Designing an antibody Fv against a bacterial transcriptional regulator

The target, a transcriptional regulator from Pseudomonadota: MSLNNVYQKAEETAAYLTVLANAKRIEIVCLLEDSEFSVGALADKVHLSQSALSQHLAKLRSQGLVATRRDGQTIYYRLACPLATRLLTMMQDDEQQLTH

The starting Fv: VH: QVQLVQSGSEVKKPGASVTVSCKASGYTFTSYNMHWVRQAPGQGLEWIGWIDPEDGDTNYGQKFEDRVSMTRETSISTAYMELRSLRSDDTAVYYCLTLSLIFRPGRDYWGQGTLVTVSS VL: DIQMTQSPSTLSASVGDRVTITCRASQTVDKWLAWYQQKPGKAPNILIYKASKLQNGVPARFSGGGSGTEFTLTISGLQPDDFATYYCQQTFSRRTTFGQGTKVEIK

Folding the sequences together gives this model.
């Protein structure tokens, strides 16, 4: 393993985790785990303005955590990162086991 | 320990305004919306609105849009709800609360309530 | 705004009874429904969130069911501590709303 490769992985991991280090972005990722949502529907569920939500979605897109698809005039968001799914499962399973 | 500590009870005349404060501790104040809910004597819960403490954005119930203002001061982790043009049917206990119901475990934290009495 | 209608408004029951409270939404709220218990002079406390998820520390005799527009709160084996008022709340919309409440009284 090259030393250069180790630095790139650490930086990439840090950037990824930095985007997840926000309570509202964690909630957005939780909502997208099994369902796609439009911006308006996501804003409703996380109780944000569409403007504030769009800023969070842009950050999530920048790290590949979410992706979009178009259906007519509507843009839908979906979870696009298998690591995010596993992380959420670990966190939810740990909470479930701790809180039974 | 999460705590929401509200200002004391108030007695007001019709036409006046009231401001109820809610001081938060035990969590990052800007991470969750602060909701306001009231309960008239012997009645159910009525949602008034929320404020996003991060940017000060608000969303009010239709019934309250023209009479309520919600603000916050992040440096002291405190939210404020002002209700103007008070009427006798605004007599109620006013609660602040946070909700975290999307992530597991679900959590609700309620202030102790503030009784506002409007009488002539 | 989404209207939440509870039934019954008042329910008389004895310790040990199985009671069911219904909450109906004026439009779909998917699974985004919570149930609260309130005792006189106290703020409400959450029992159930996401229609069926039991909050930590809430006794297993409480359960929630339903989705879309029809929801239930069930208490299996009513205890003295359960005589209280119960509210449903939808969190599907930015403009969250509560049901009118159901008072569970001792028979």
């Amino acid at each position: 393993m090259s030393l250069n490769n180790v630095y790139q992985k650490a930086e990439e991991t840090a950037a990824y985790l930095t985007v997840l280090a926000n309570a509202k972005r964690i909630e957005i990722v939780c909502l997208l785990e099994d369902s796609e949502f439009s911006v308006g529907a996501l804003a409703d569920k996380v109780h944000l303005s569409q403007s504030a939500l769009s800023q969070h979605l842009a950050k999530l897109r920048s790290q590949g955590l979410v992706a979009t698809r178009r259906d007519g005039q509507t843009i839908y968001y979906r979870l696009a990162c298998p690591l995010a799914t596993r992380l959420l499962t670990m966190m939810q399973d740990d909470e479930q086991q701790l809180t039974h | 320990q999460v705590q929401l500590v509200q200002s004391g009870s108030e007695v007001k005349k019709p036409g006046a305004s009231v401001t109820v404060s809610c001081k938060a501790s035990g969590y990052t104040f800007t991470s969750y919306n602060m909701h306001w809910v009231r309960q008239a004597p012997g009645q159910g819960l009525e949602w008034i609105g929320w404020i996003d403490p991060e940017d000060g954005d608000t969303n009010y119930g239709q019934k309250f849009e023209d009479r309520v203002s919600m603000t916050r001061e992040t440096s002291i982790s405190t939210a404020y709800m002002e209700l103007r043009s008070l009427r006798s049917d605004d007599t109620a206990v006013y609660y602040c609360l946070t909700l975290s119901l999307i992530f597991r475990p679900g959590r609700d934290y309620w202030g102790q309530g503030t009784l506002v009495t409007v009488s002539s | 705004d989404i209207q939440m209608t509870q039934s019954p408004s008042t329910l008389s029951a004895s310790v040990g009874d199985r009671v069911t409270i219904t909450c109906r939404a004026s439009q779909t709220v998917d699974k985004w429904l919570a149930w609260y218990q309130q005792k006189p002079g106290k703020a409400p406390n959450i029992l159930i969130y996401k229609a069926s998820k039991l909050q930590n520390g809430v006794p297993a005799r409480f359960s929630g069911g339903g989705s879309g527009t029809e929801f239930t709160l069930t208490i299996s084996g009513l205890q003295p501590d359960d005589f209280a008022t119960y509210y449903c709340q939808q969190t599907f919309s930015r403009r969250t709303t509560f049901g009118q409440g159901t008072k569970v009284e001792i028979k």

The site spans helical target residues around A23 to L31 and A43 to V46, the loop from H47 to S49, and a patch near M91. Binder residues carry the prefix VH or VL and are numbered sequentially along each chain; unprefixed residues are the target's. Structures and outcomes here are computed, so experiments might tell a different story. Each mutant is made from, and compared with, the best design so far, the incumbent.

Problem. How does F to G at VH position 103, in CDR-H3, change predicted binding?

Solution. It erodes it. The phenylalanine rests against I26, C30 and M91, while glycine keeps no lasting contact, and VH I102 trades V46 for C30. This nonpolar patch probably needs a side chain to cover it.

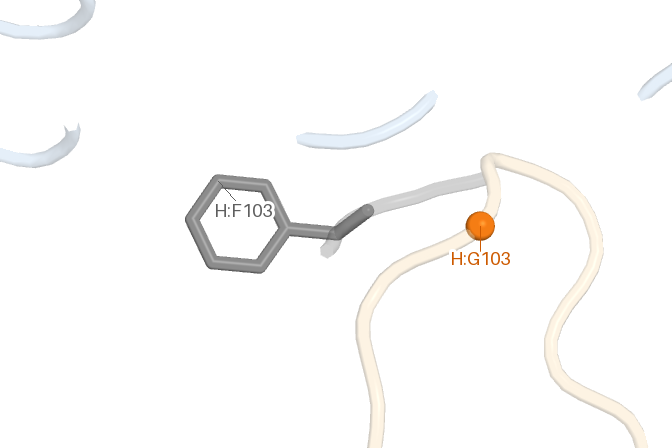
F to G at VH 103, with the old binder overlaid on the new pose, old in gray, new in orange, and no target residue (blue elsewhere) near enough to draw. Throughout, dashed lines are the polar contacts of just the one model drawn; the text goes by what most predictions agree on, which may be fewer bonds.

Problem. A colleague expects R to H at VL position 94, in CDR-L3, to weaken binding. Does the prediction agree?

Solution. Yes, emphatically. The arginine lies against A43, D44 and H47, holding D44 by a salt bridge and a backbone hydrogen bond. The mutant cannot be placed reliably, plausibly because histidine is shorter and mostly uncharged.

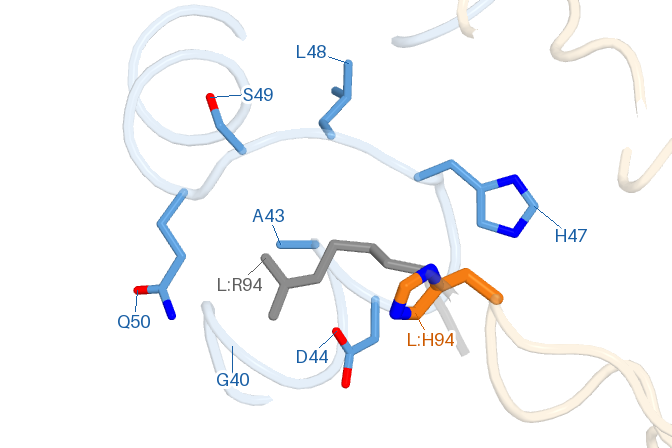
R to H at VL 94, with target A43, D44 and H47.

Problem. May I ask whether N to H at VH position 33, in CDR-H1, loosens the predicted hold?

Solution. It does, severely. Asparagine hydrogen-bonds to the backbone of H47; with histidine, no dependable arrangement emerges. The ring may be too bulky to reproduce that bond.

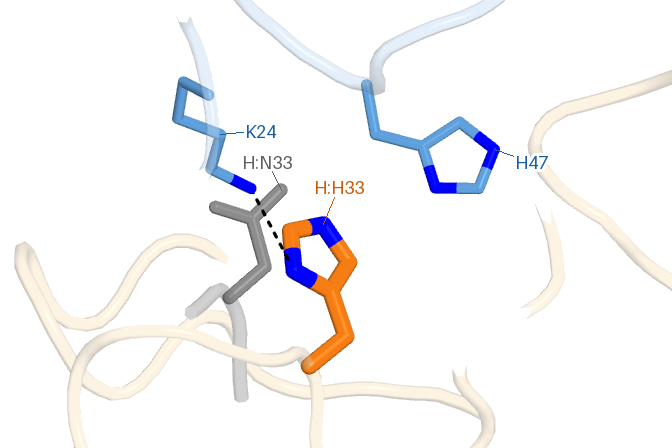
N to H at VH 33, with target K24 and H47.

Problem. Is N to R at the same VH position 33 predicted to bind worse than the incumbent?

Solution. Yes, far worse, and its placement is uncertain. Arginine can donate hydrogen bonds, but is probably too long for the asparagine's link to H47, and brings positive charge near K24.

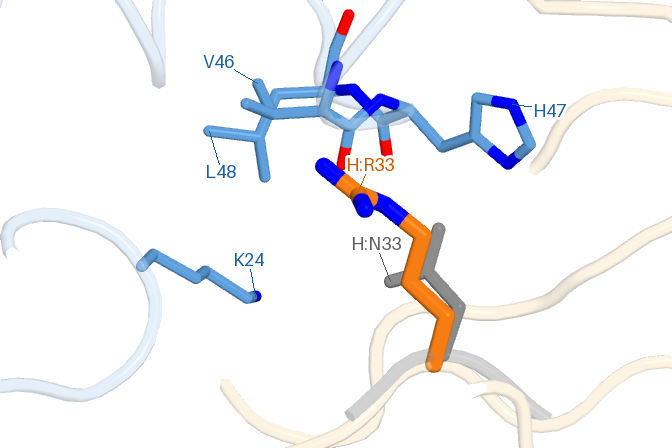
N to R at VH 33, overlaid on the earlier pose, with target K24 and H47.

Problem. What happens to predicted binding with D to P at VH position 55, T to D at VL position 91 and R to L at VL position 94?

Solution. It falls sharply, and no trustworthy complex results. Originally VH D55 grazes A52, and the VL T91 backbone bonds to H47. Leucine cannot supply the arginine's salt bridge to D44, a likely cost, though the replacements cannot be judged separately.

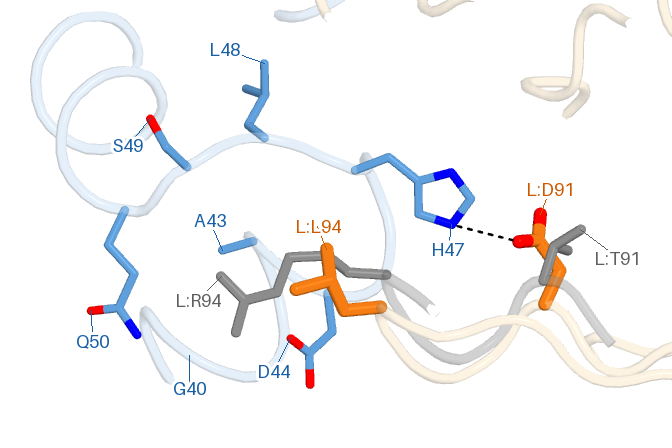
R to L at VL 94 and T to D at VL 91, with target D44 and H47.

Problem. My colleague doubts a mutant combining S to P at VH position 31, F to L at VH position 103 and S to R at VL position 93. Do the predictions share that doubt?

Solution. Yes, it fares far worse. In the incumbent, VH S31 brushes A23 and K24, VH F103 covers its nonpolar patch, and the VL S93 backbone bonds to H47. The mutant's position is too uncertain to show which replacement is responsible.

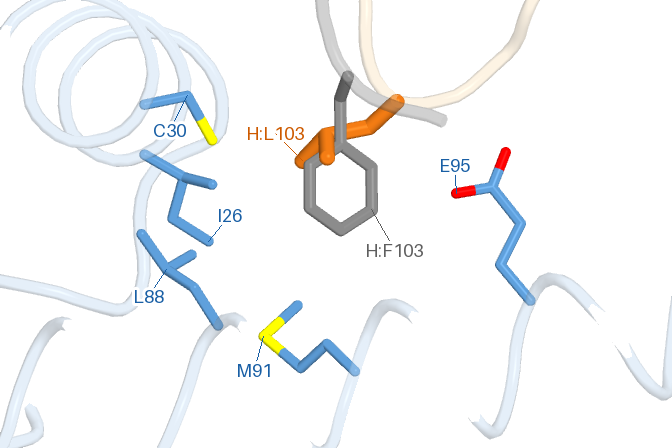
F to L at VH 103, with target I26, C30 and M91.

Problem. Does D to V at VH position 108, in CDR-H3, reduce the modelled hold?

Solution. No, the hold becomes firmer, and this mutant is the new incumbent. Neither side chain steadily touches the target. However, VH R104 now meets Q92 and bonds to it through its backbone, and VH P105 settles against D93. The replacement may act indirectly, by altering the loop's shape.

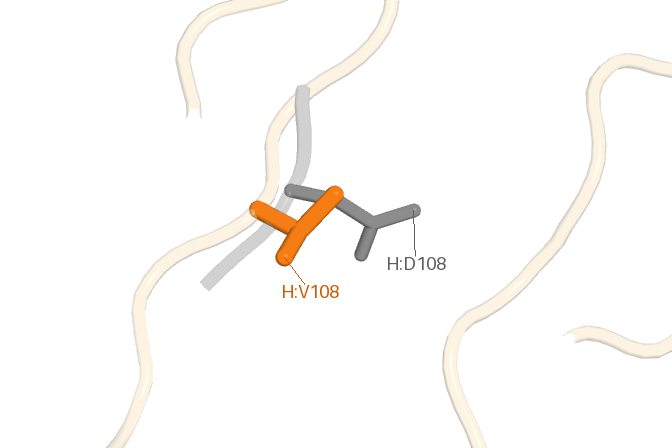
D to V at VH 108, with no target residue near enough to draw.

Problem. Is Y to H at VH position 32, in CDR-H1, worse in predicted binding?

Solution. No, it is about equivalent, and the incumbent stays. Tyrosine leans on A23, whereas histidine only skims A23 and E27. VH N33 gains a hydrogen bond to K24 while CDR-H3 loses contacts with M91 and Q92, so gains and losses may cancel.

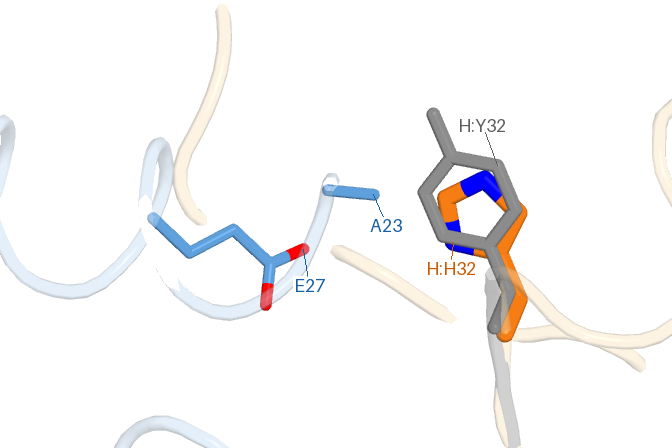
Y to H at VH 32, with target A23 and E27.

Problem. What does S to G at VL position 93, in CDR-L3, do to predicted binding?

Solution. It leaves it much as it is, and is not kept. The hydrogen bond to H47 comes from the backbone, so glycine makes it too. Other contacts come and go, but the serine side chain seems dispensable.

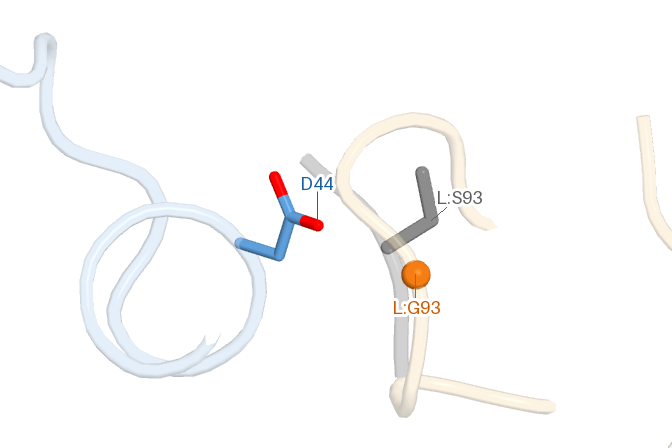
S to G at VL 93, with target D44.

Problem. Is my colleague right to expect weaker binding from I to M at VH position 102, in CDR-H3?

Solution. Yes, it is predicted to be weaker. Isoleucine fits against E27, L31 and V46. Methionine keeps E27 and L31 but misses V46, and the loop loses contacts with Q92. A compact, branched side chain may fill this spot better than a flexible one.

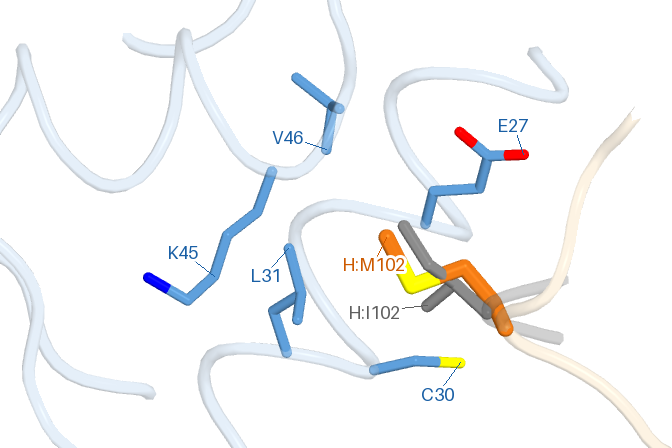
I to M at VH 102, with target E27, L31 and V46.

Problem. Might N to L at VH position 33 loosen the predicted hold?

Solution. Yes, greatly, leaving no reliable placement. Leucine is close to asparagine in size, but its side chain cannot hydrogen-bond to the H47 backbone. Taken with histidine and arginine, this suggests that both small size and polarity matter.

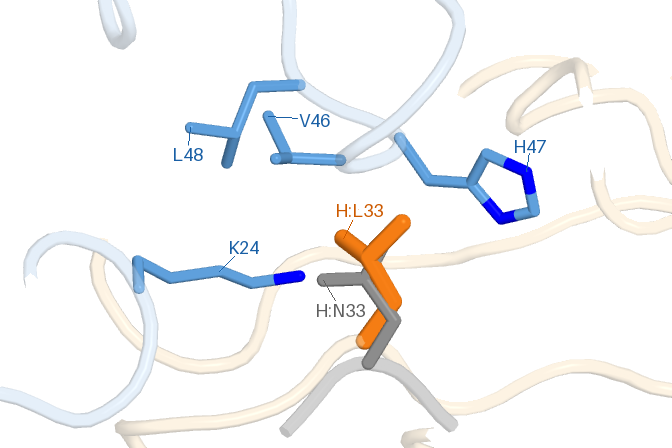
N to L at VH 33, overlaid on the earlier pose, with target V46 and H47.

Problem. Is a VH mutant with D to S at position 57, I to W at position 102 and F to M at position 103 predicted to bind worse?

Solution. Yes, much worse. The hydrogen bond from VH 57 to S49 fades to a light touch. Tryptophan gains K45 but loses L31, and methionine reaches only E27, abandoning I26, C30, M91 and Q92. New salt bridges to K24 and D34 apparently cannot compensate, though no single replacement can be blamed.

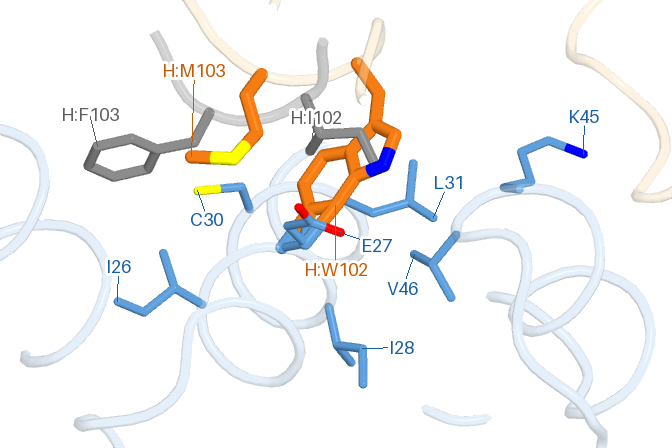
I to W at VH 102 and F to M at VH 103, with target I26, E27, C30, L31 and V46.

Problem. How does D to R at VH position 57, in CDR-H2, affect predicted binding?

Solution. It erodes it badly, and the complex becomes uncertain. Aspartate accepts a hydrogen bond from S49; the long, positive arginine is presumably a poor substitute.

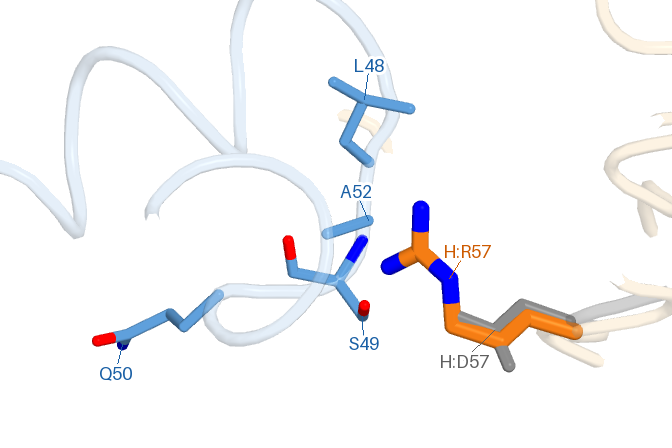
D to R at VH 57, overlaid on the earlier pose, with target L48, S49 and Q50.

Problem. My colleague suspects that F to D at VL position 92, in CDR-L3, weakens binding. What is predicted?

Solution. It binds more strongly and becomes the incumbent. Phenylalanine merely lies against K45, whereas aspartate forms a salt bridge with it, probably a better use of the lysine's charge. VH also gains hydrogen bonds to N22 and K24, although CDR-H3 lets go of Q92.

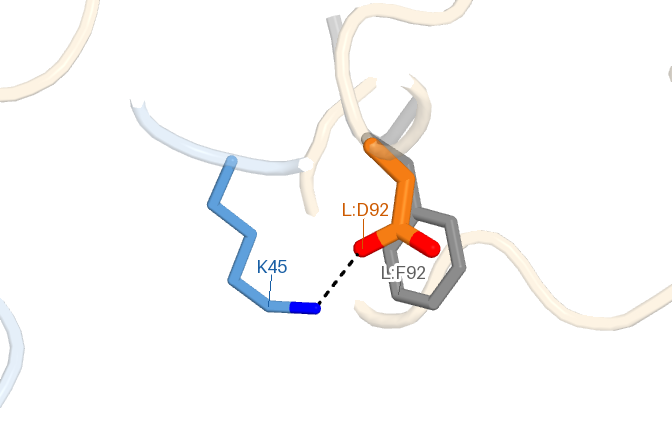
F to D at VL 92, with target K45.

Problem. Do L to M at VH position 99, F to L at VH position 103 and Q to H at VL position 55 together reduce the modelled hold?

Solution. No, it tightens, and all are kept. VH M99 just reaches H47, where leucine had no steady contact, and VL 55 stays clear of the target. VH L103 covers I26, E27 and C30 as phenylalanine did, while VH R104 regains Q92 and adds a backbone bond to D93. The credit belongs to the group, but leucine at VH 103 is evidently tolerated in this setting.

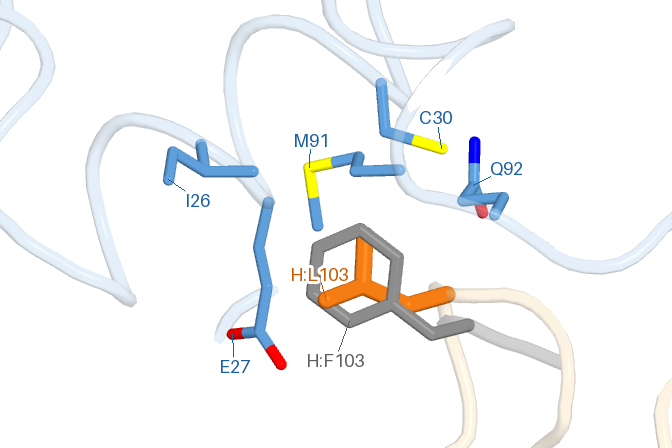
F to L at VH 103, with target I26, E27, C30 and Q92.

This mutant is the best overall, with a confidently modelled interface and far better predicted binding than the start. It carries VH M99, L103 and V108, and VL H55 and D92.

Its sequence: VH: QVQLVQSGSEVKKPGASVTVSCKASGYTFTSYNMHWVRQAPGQGLEWIGWIDPEDGDTNYGQKFEDRVSMTRETSISTAYMELRSLRSDDTAVYYCLTMSLILRPGRVYWGQGTLVTVSS VL: DIQMTQSPSTLSASVGDRVTITCRASQTVDKWLAWYQQKPGKAPNILIYKASKLHNGVPARFSGGGSGTEFTLTISGLQPDDFATYYCQQTDSRRTTFGQGTKVEIK

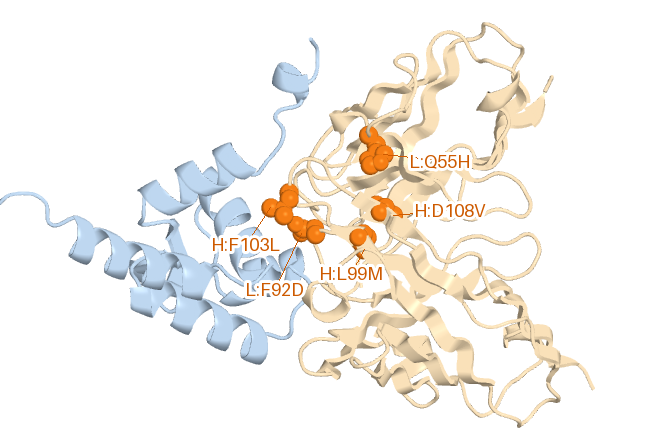
The final complex, with the target pale blue, the binder pale orange and side chains changed from the start as orange spheres.

What does this target want? Around H47, the predictions favor a small, polar asparagine at VH 33 and backbone hydrogen bonds from CDR-L3, with aspartate at VH 57 for S49. They favor complementary charges, arginine at VL 94 for D44 and aspartate at VL 92 for K45. The surface formed by I26, C30, L31 and V46 suits isoleucine at VH 102 and leucine or phenylalanine at VH 103, and valine at VH 108 seems to help from outside the interface. They disfavor bulky or nonpolar residues at VH 33, arginine at VH 57, losing the arginine at VL 94, methionine at VH 102 and glycine at VH 103.